The target is a DUF5329 domain-containing protein from Paracoccus.

Target sequence: MSAMKPAALALLVALAHPAQAEAPPPVVAQEIEALLDSIESSGCRFNRNGTWYAAEKVRPHLQTKLDYIAKRGKLTSTEQFIDLAASKSSVSGKPYLIQCGSDPEQASRAWLLQKLKALRS

Starting nanobody, numbered sequentially along the chain: QVQLVESGGGLVQAGDSLRLSCAASGRTTFLYIFGWFRQAPGKERERVASIRLINKTKDYADSVKGRFTISRDNAKRTLYLQMNTLKPEDTAVYYCAAVNLNGQEYWGQGTQVTVSS

The two are predicted to dock like this:
């Protein structure tokens, strides 16, 4: 007299869902949008890997990076976005550069941090 | 490509209140300083009040402190000036202004405020 052997208990493996990317704080989203629109309207040119691009072409490129970063991870500061998307090439390690009018070229990171400081002042 | 439009000016008596509004349209996302200025006949334009976008710091001319209040509704993209205890010396054309991150300034066309004794 033996109870029927229970079939192997299906191991309920909780599917490890990837943590949903948290939307950036509203102030961070506001700051990033302001920086991207400042870039687009700057009249400057930008160097990526030795090639110079008009500001209008850079804006959508940075938007694509923003969308990717927000989808894949937690974006919690504007500085984090600047570092991840707008500071240097991940392939070559070369810094991105900006030149406005007759001014000397400078690192895009420095230019963006100056704008961020002004925005927050 | 920013347009600023003032409203709410008029003729009032000394001691009255008025509220000025300034609606912003166009590429407003990188405006970061907003202000009210005024110009009386024969005088230079002077800053009345200003407000910063992010930290909300407000500044006032000494002549209006305690009587005027600047504020902004970010969702409506509208700047306000509440003017209490108006005096004849407050008579001027009032202008809304904003500055973007690239240093460009934008100005409204102005609204007349007249305060009679």
């Amino acid at each position: 007299m033996s109870a029927m052997k229970p079939a192997a208990l299906a191991l309920l493996v909780a599917l490890a869902h990837p943590a949903q990317a948290e939307a950036p704080p509203p102030v961070v989203a506001q700051e990033i949008e302001a920086l991207l629109d400042s870039i687009e309207s700057s009249g400057c040119r930008f160097n990526r890997n030795g090639t110079w691009y008009a500001a209008e072409k850079v804006r959508p490129h940075l938007q694509t990076k923003l969308d990717y970063i927000a989808k894949r991870g937690k974006l919690t500061s504007t500085e984090q976005f600047i570092d991840l998307a707008a500071s240097k090439s991940s392939v070559s390690g070369k810094p991105y550069l900006i030149q406005c009018g007759s001014d000397p070229e400078q690192a895009s990171r420095a230019w963006l941090l100056q704008k961020l400081k002004a925005l927050r002042s | 490509q920013v347009q600023l439009v003032e409203s709410g000016g008029g003729l009032v008596q000394a001691g009255d209140s008025l509220r000025l509004s300034c609606a912003a349209s166009g590429r407003t996302t990188f405006l970061y300083i907003f202000g009210w200025f005024r110009q009386a006949p024969g005088k230079e334009r002077e800053r009345v009040a200003s407000i910063r976008l992010i930290n909300k710091t407000k500044d006032y001319a000494d002549s209006v402190k305690g009587r005027f209040t600047i504020s902004r509704d970010n969702a409506k993209r509208t700047l306000y000036l509440q003017m209490n205890t108006l005096k004849p010396e407050d008579t001027a054309v009032y202008y809304c202004a904003a500055v973007n991150l690239n240093g460009q300034e934008y100005w409204g066309q102005g609204t007349q405020v007249t305060v009679s004794s």

Every structure and every effect on binding described here comes from computation, not experiment.

Round 1. What happens on changing the nanobody's glutamine 104 to arginine, in CDR3?

Prediction: The variant ranks about the same, so the starting design remains the baseline. Neither side chain makes steady contact with the target, which probably leaves the added charge little to act on.

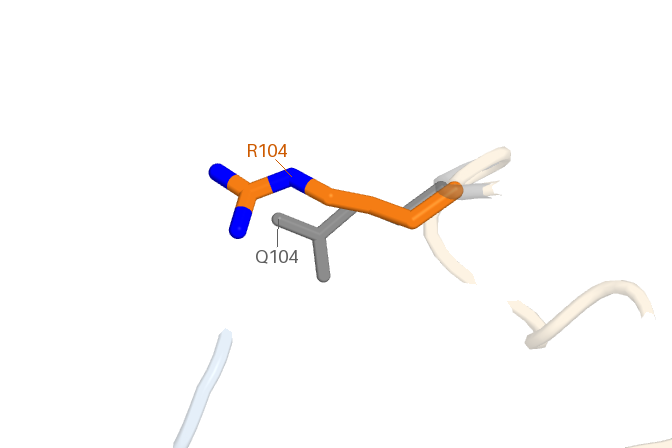
Glutamine 104 to arginine, with the old side chain gray and the new one orange; target residues, blue in these close-ups, are too distant to appear. In every panel, a dashed line is a polar contact in that particular model; the description keeps to bonds found in a majority of the models.

Round 2. How does the nanobody fare with arginine 27 to tyrosine in CDR1 and isoleucine 54 to glutamate in CDR2?

Prediction: It ranks far worse, and both substitutions are dropped. Arg27 forms a salt bridge with target Glu40 and a hydrogen bond to Ser41, while Ile54 rests against target Val27, Leu119 and Arg120. The variant has no reliable pose, but losing the salt bridge or placing a charge beside nonpolar residues could be responsible.

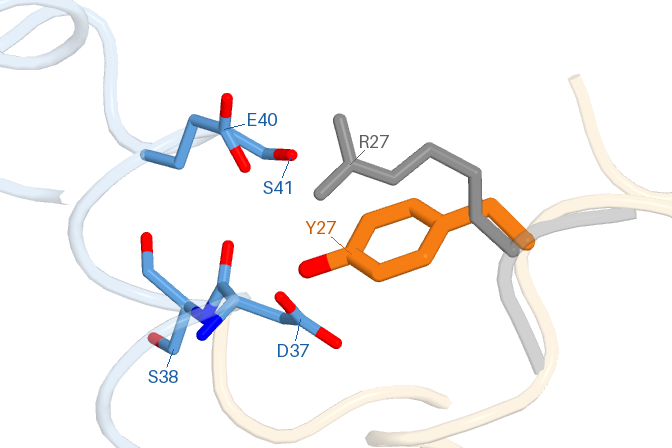
Arginine 27 to tyrosine, overlaid on the earlier pose near target Asp37, Glu40 and Ser41.

Round 3. What follows from threonine 29 to leucine in CDR1 with arginine 52 to lysine in CDR2?

Prediction: The pair is expected to hurt and is not kept. Thr29 lies against target Glu33 and hydrogen-bonds to Asp37, whereas leucine, with no hydroxyl, only grazes Asp37. Lys52 hydrogen-bonds to the backbone of target Ser121 but lacks arginine's packing there. Either loss may matter.

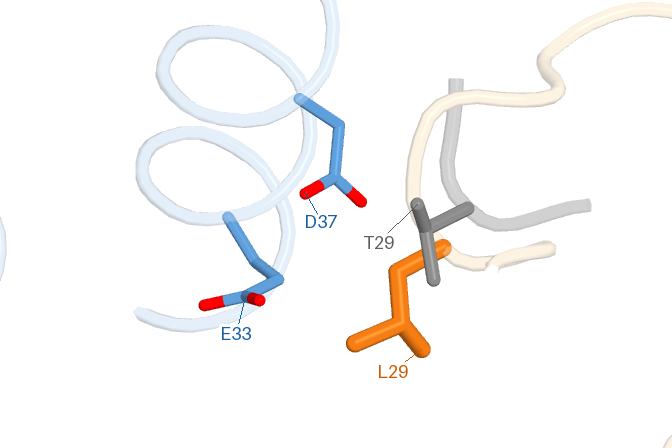
Threonine 29 to leucine, beside target Glu33 and Asp37.

Round 4. What is the effect of tyrosine 32 to proline, in CDR1?

Prediction: This design underperforms in silico, and the baseline stands. Tyrosine covers target Ala118 and Leu119, but proline reaches only Leu119. The nanobody's Phe30 also loses touch with target Ser38 and Ser41, suggesting that the rigid proline disturbs the loop.

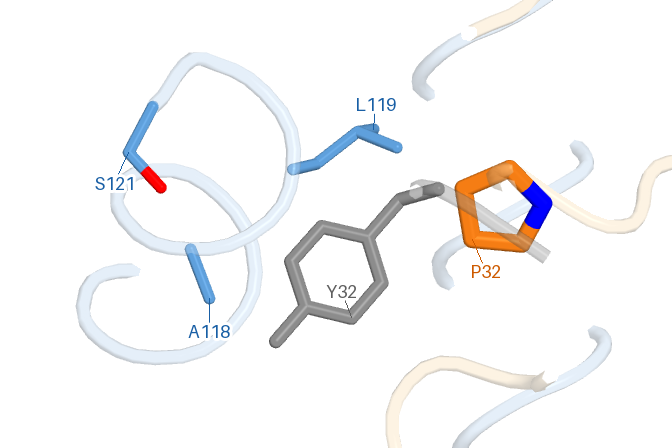
Tyrosine 32 to proline, near target Ala118, Leu119 and Ser121.

Round 5. How does asparagine 102 to phenylalanine, in CDR3, affect the design?

Prediction: It is predicted to be severely damaging and is discarded. Asn102 hydrogen-bonds to both the side chain and backbone of target Ser38. No dependable pose emerges for the variant, plausibly because a bulky ring cannot replace the amide's bonds.

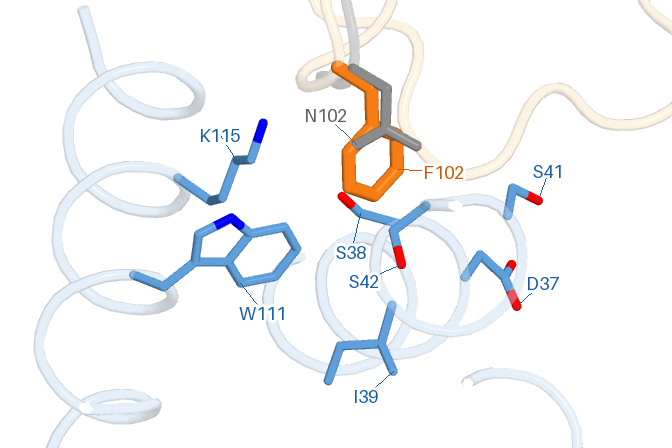
Asparagine 102 to phenylalanine, overlaid on the earlier pose near target Ser38, Ser41 and Trp111.

Round 6. What comes of leucine 31 to valine in CDR1 with threonine 57 to arginine in CDR2?

Prediction: The variant ranks better and becomes the baseline. Neither residue at nanobody position 31 steadily touches the target, and Arg57 merely brushes target Ser121, where threonine had no stable contact. Ile54 even loses its packing against target Val27 and Arg120. The contacts do not explain the gain.

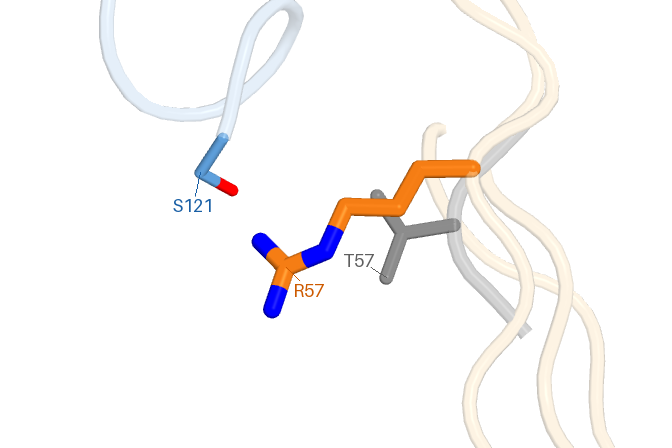
Threonine 57 to arginine, near target Ser121.

Round 7. What about arginine 57 to serine together with leucine 101 to phenylalanine, in CDR3?

Prediction: The result ranks far worse, so neither is retained. Arg57 only skims the target, but Leu101 nestles among target Ala34, Ser38, Lys115 and Leu119, its backbone hydrogen-bonded to Lys115. Phenylalanine may be too large there, although the variant's pose is too uncertain to tell and the two effects cannot be separated.

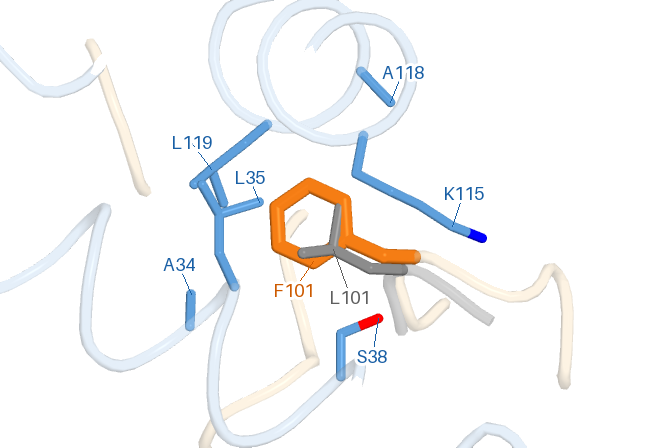
Leucine 101 to phenylalanine, overlaid on the earlier pose among target Ala34, Ser38, Lys115 and Leu119.

Round 8. How do tyrosine 32 to phenylalanine and arginine 52 to lysine perform together?

Prediction: They are expected to hurt badly and are set aside. The ring at position 32 trades target Leu119 for Ala118. Lys52 again keeps a hydrogen bond to the backbone of target Ser121 while losing the packing. Both substitutions are conservative, and these modest shifts do not fully explain so large a drop.

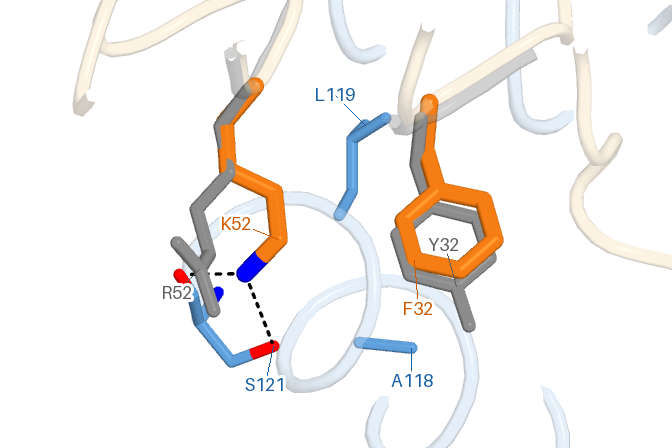
Tyrosine 32 to phenylalanine and arginine 52 to lysine, near target Ala118, Leu119 and Ser121.

Round 9. What does isoleucine 54 to glutamine do?

Prediction: The nanobody is predicted to bind more tightly, and this is the new baseline. Ile54 now lies against target Gln30, Glu31 and Leu119, a partly polar patch. Glutamine instead hydrogen-bonds to Glu31 and leans on Arg120, so a neutral amide seems the better match. The nanobody's Asn102 also gains packing against target Ser38 and Ser42.

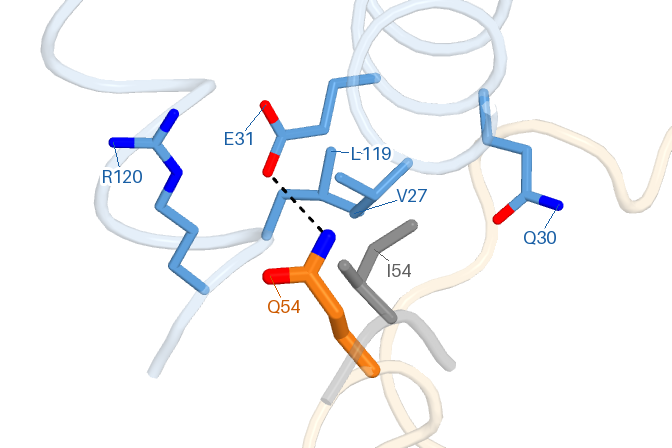
Isoleucine 54 to glutamine, among target Gln30, Glu31, Leu119 and Arg120.

Round 10. What results from phenylalanine 30 to serine, in CDR1?

Prediction: It ranks worse and is not adopted. The ring spans target Ala34, Asp37, Ser38 and Ser41. Serine adds hydrogen bonds to Asp37 but reaches neither Ala34 nor Ser41, and the nanobody's Thr29 loses its own bond to Asp37. Broad coverage apparently matters more than the new bonds.

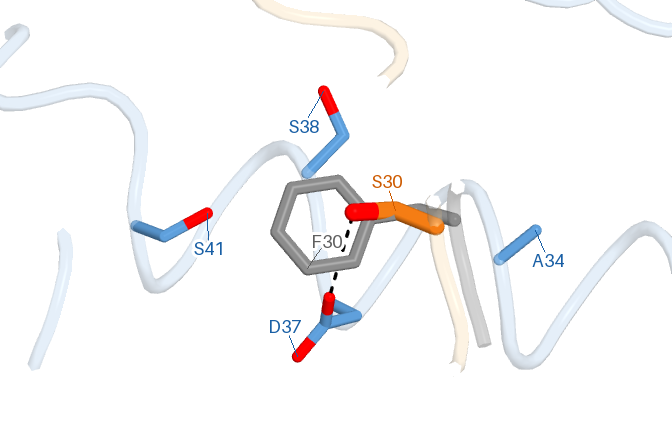
Phenylalanine 30 to serine, beside target Ala34, Asp37, Ser38 and Ser41.

Round 11. How does the design respond to arginine 52 to asparagine?

Prediction: It underperforms by a wide margin in silico, leaving the baseline unchanged. Arg52 both hydrogen-bonds to and lies against Ser121, the target's last residue. The variant cannot be placed reliably, but asparagine may lack the necessary reach or charge.

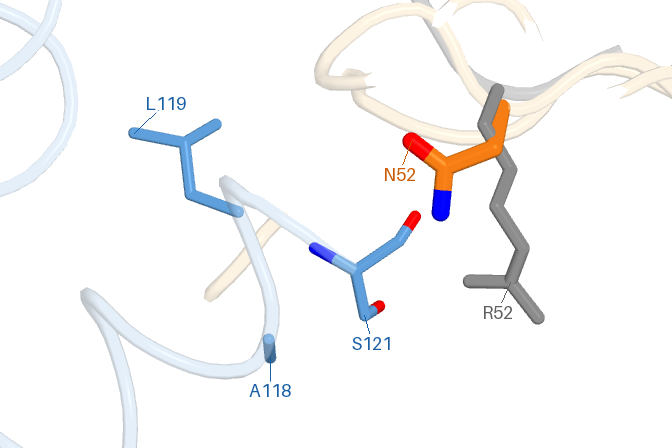
Arginine 52 to asparagine, overlaid on the earlier pose near target Leu119 and Ser121.

Round 12. What happens with phenylalanine 34 to leucine in CDR1 and asparagine 55 to threonine in CDR2?

Prediction: The pair is predicted to be advantageous and joins the baseline. Nanobody position 34 has no steady target contact before or after. Thr55 keeps asparagine's hydrogen bond to the backbone of target Ser121 and adds packing against Arg120, as Gln54 shifts from Arg120 toward Glu31. That packing may help, though an indirect effect of Leu34 is also possible.

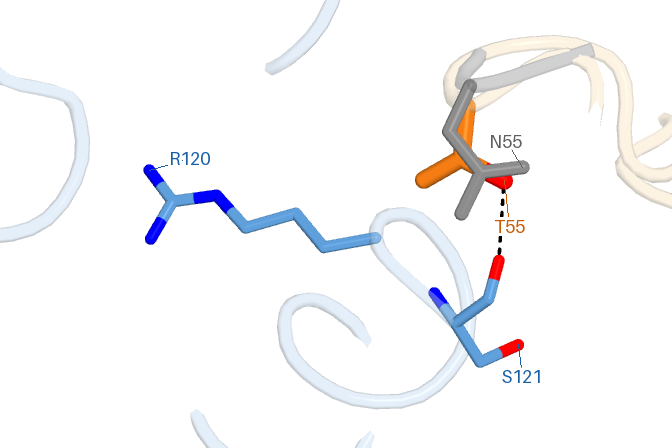
Asparagine 55 to threonine, beside target Arg120 and Ser121.

Round 13. What is the outcome of threonine 29 to leucine with glutamine 54 to phenylalanine?

Prediction: Much weaker binding is predicted, and the baseline holds. Leu29 leaves target Glu33 and Asp37 for Ser41. Phe54 sits against target Gln30, Glu31 and Leu119 but cannot supply glutamine's hydrogen bond to Glu31. Both substitutions remove a donor from an acidic partner, a likely shared cost.

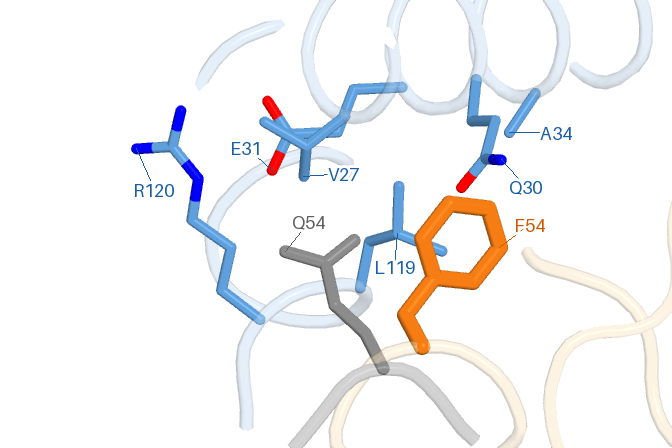
Glutamine 54 to phenylalanine, near target Gln30, Glu31 and Leu119.

Round 14. How do glutamine 54 to arginine and threonine 55 to isoleucine fare?

Prediction: They rank far worse and are not carried forward. Arg54 forms a salt bridge with target Glu31 but also brings its positive charge close to target Arg120. Ile55 touches target Ser121, without threonine's hydrogen bond or its packing on Arg120. Repulsion, these losses or both may outweigh the salt bridge.

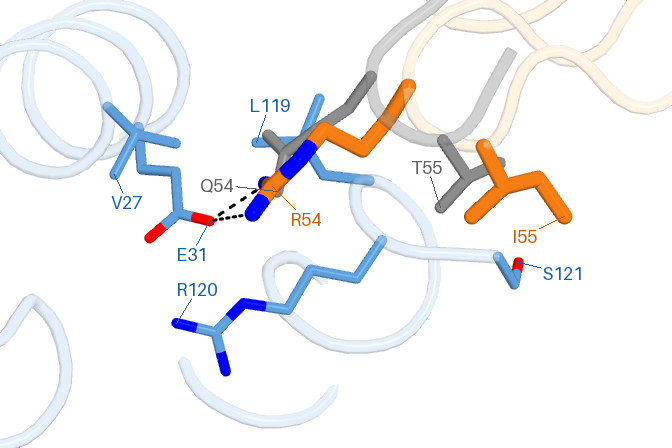
Glutamine 54 to arginine and threonine 55 to isoleucine, near target Glu31, Arg120 and Ser121.

Round 15. What does threonine 29 to histidine bring?

Prediction: It is expected to hurt, so threonine stays. Histidine preserves the hydrogen bond to target Asp37 but loses the packing against Glu33, and the nanobody's Arg27 now lies near the like charge of target Arg59. The hydrogen bond alone appears insufficient.

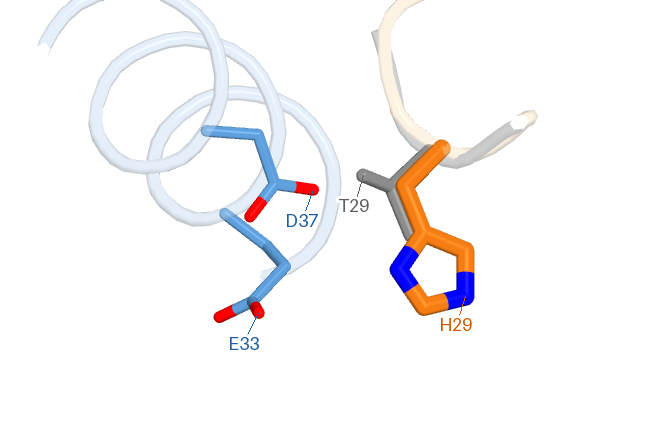
Threonine 29 to histidine, beside target Glu33 and Asp37.

Round 16. What follows from phenylalanine 30 to leucine?

Prediction: This substitution is predicted to be highly damaging and is dropped. Leucine retains target Asp37 and Ser38 but misses Ala34 and Ser41. The nanobody's Thr29 and Leu101 also lose packing against target Glu33 and Lys115, respectively. As with serine, a smaller side chain seems unable to cover this stretch of helix.

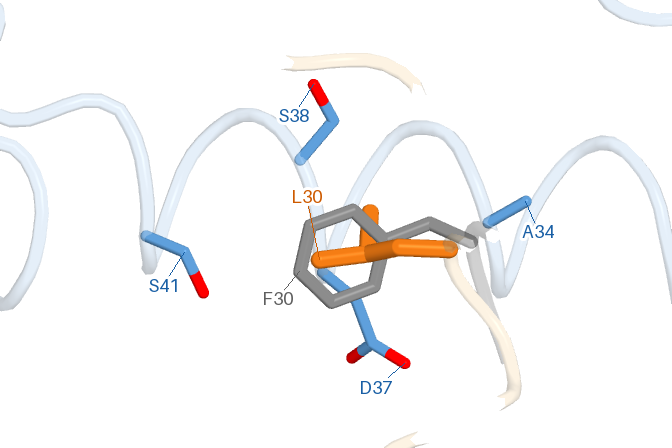
Phenylalanine 30 to leucine, beside target Ala34, Asp37, Ser38 and Ser41.

Round 17. What is the effect of leucine 101 to isoleucine?

Prediction: It is predicted to be tolerated, ranking about the same, and the baseline keeps leucine. Isoleucine loses target Ala34 but still meets Ser38, Lys115, Ala118 and Leu119, and the backbone hydrogen bond to Lys115 survives. The site seems to accept different branching at the same size.

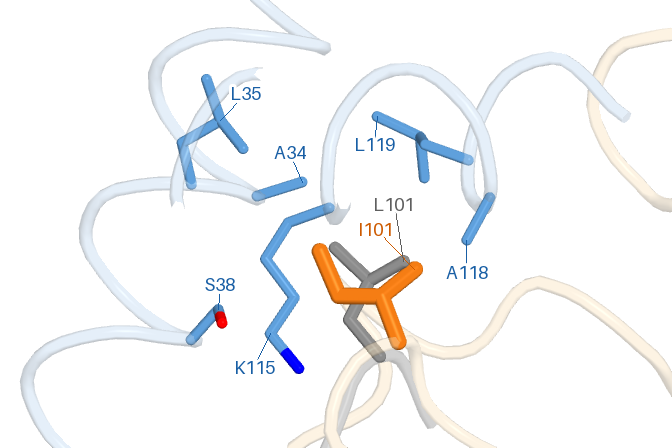
Leucine 101 to isoleucine, among target Ala34, Ser38, Lys115, Ala118 and Leu119.

Round 18. How does the nanobody do with tyrosine 32 to valine and glutamine 54 to aspartate?

Prediction: It ranks far worse, and both are discarded. No trustworthy pose is found. Valine may cover target Ala118 and Leu119 less well than tyrosine, while aspartate would replace a hydrogen bond to target Glu31 with a repelling charge.

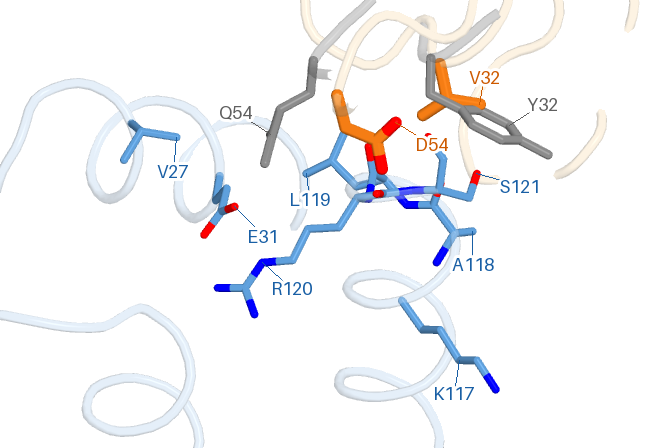
Glutamine 54 to aspartate and tyrosine 32 to valine, overlaid on the earlier pose near target Glu31, Ala118 and Leu119.

Round 19. What comes of threonine 29 to asparagine with phenylalanine 30 to tyrosine?

Prediction: The pair underperforms in silico and is not kept. Tyr30 preserves the ring's contacts and adds a hydrogen bond to target Ser41. Asn29, like histidine, bonds to target Asp37 but loses Glu33, and Arg27 again approaches target Arg59. That resemblance points toward position 29, though tyrosine is not tested alone.

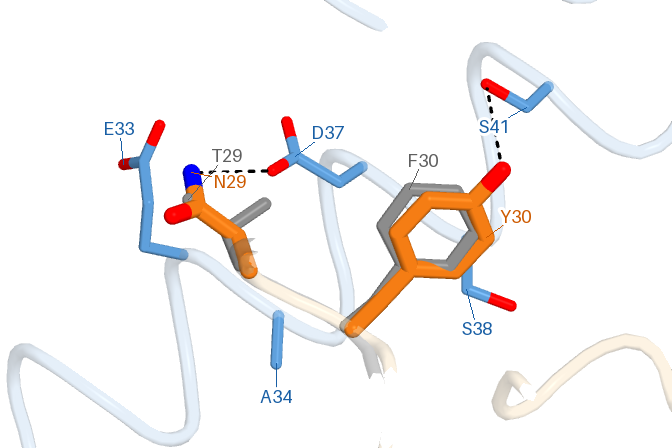
Phenylalanine 30 to tyrosine and threonine 29 to asparagine, near target Glu33, Asp37 and Ser41.

The best design is the baseline from round 12, which ranks far better than the start and has a confidently predicted interface. It carries leucine 31 to valine, phenylalanine 34 to leucine, isoleucine 54 to glutamine, asparagine 55 to threonine and threonine 57 to arginine.

Final sequence: QVQLVESGGGLVQAGDSLRLSCAASGRTTFVYILGWFRQAPGKERERVASIRLQTKRKDYADSVKGRFTISRDNAKRTLYLQMNTLKPEDTAVYYCAAVNLNGQEYWGQGTQVTVSS

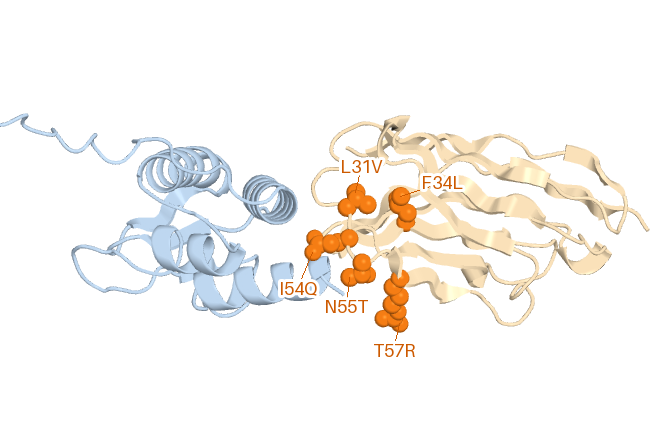
The final complex, with the target pale blue, the nanobody pale orange and side chains that differ from the start as orange spheres.

Against the target's helix from Glu33 to Ser41, the predictions favor a CDR1 with Arg27 pairing with Asp37 and Glu40, a compact Thr29 that both packs and hydrogen-bonds, and a broad aromatic ring at position 30. In CDR3 they favor leucine or isoleucine at 101, bridging that helix and the one bearing target Lys115 and Leu119, and the small polar Asn102 bonding to target Ser38.

Near the target's C-terminus, they favor the nanobody's Tyr32 over Ala118 and Leu119, and its long Arg52 at Ser121. Position 54 does best with neutral glutamine, which bonds to target Glu31 without setting a charge beside either that residue or Arg120. Thr55 suits target Arg120 and Ser121, although its benefit, like those of Val31, Leu34 and Arg57, is seen only in combination.

The predictions argue against shrinking position 30, placing proline at 32, shortening 52, replacing Thr29 or putting a ring at 102. With less certainty, since these come only in pairs, they also disfavor a ring at 101 and a charged or aromatic side chain at 54.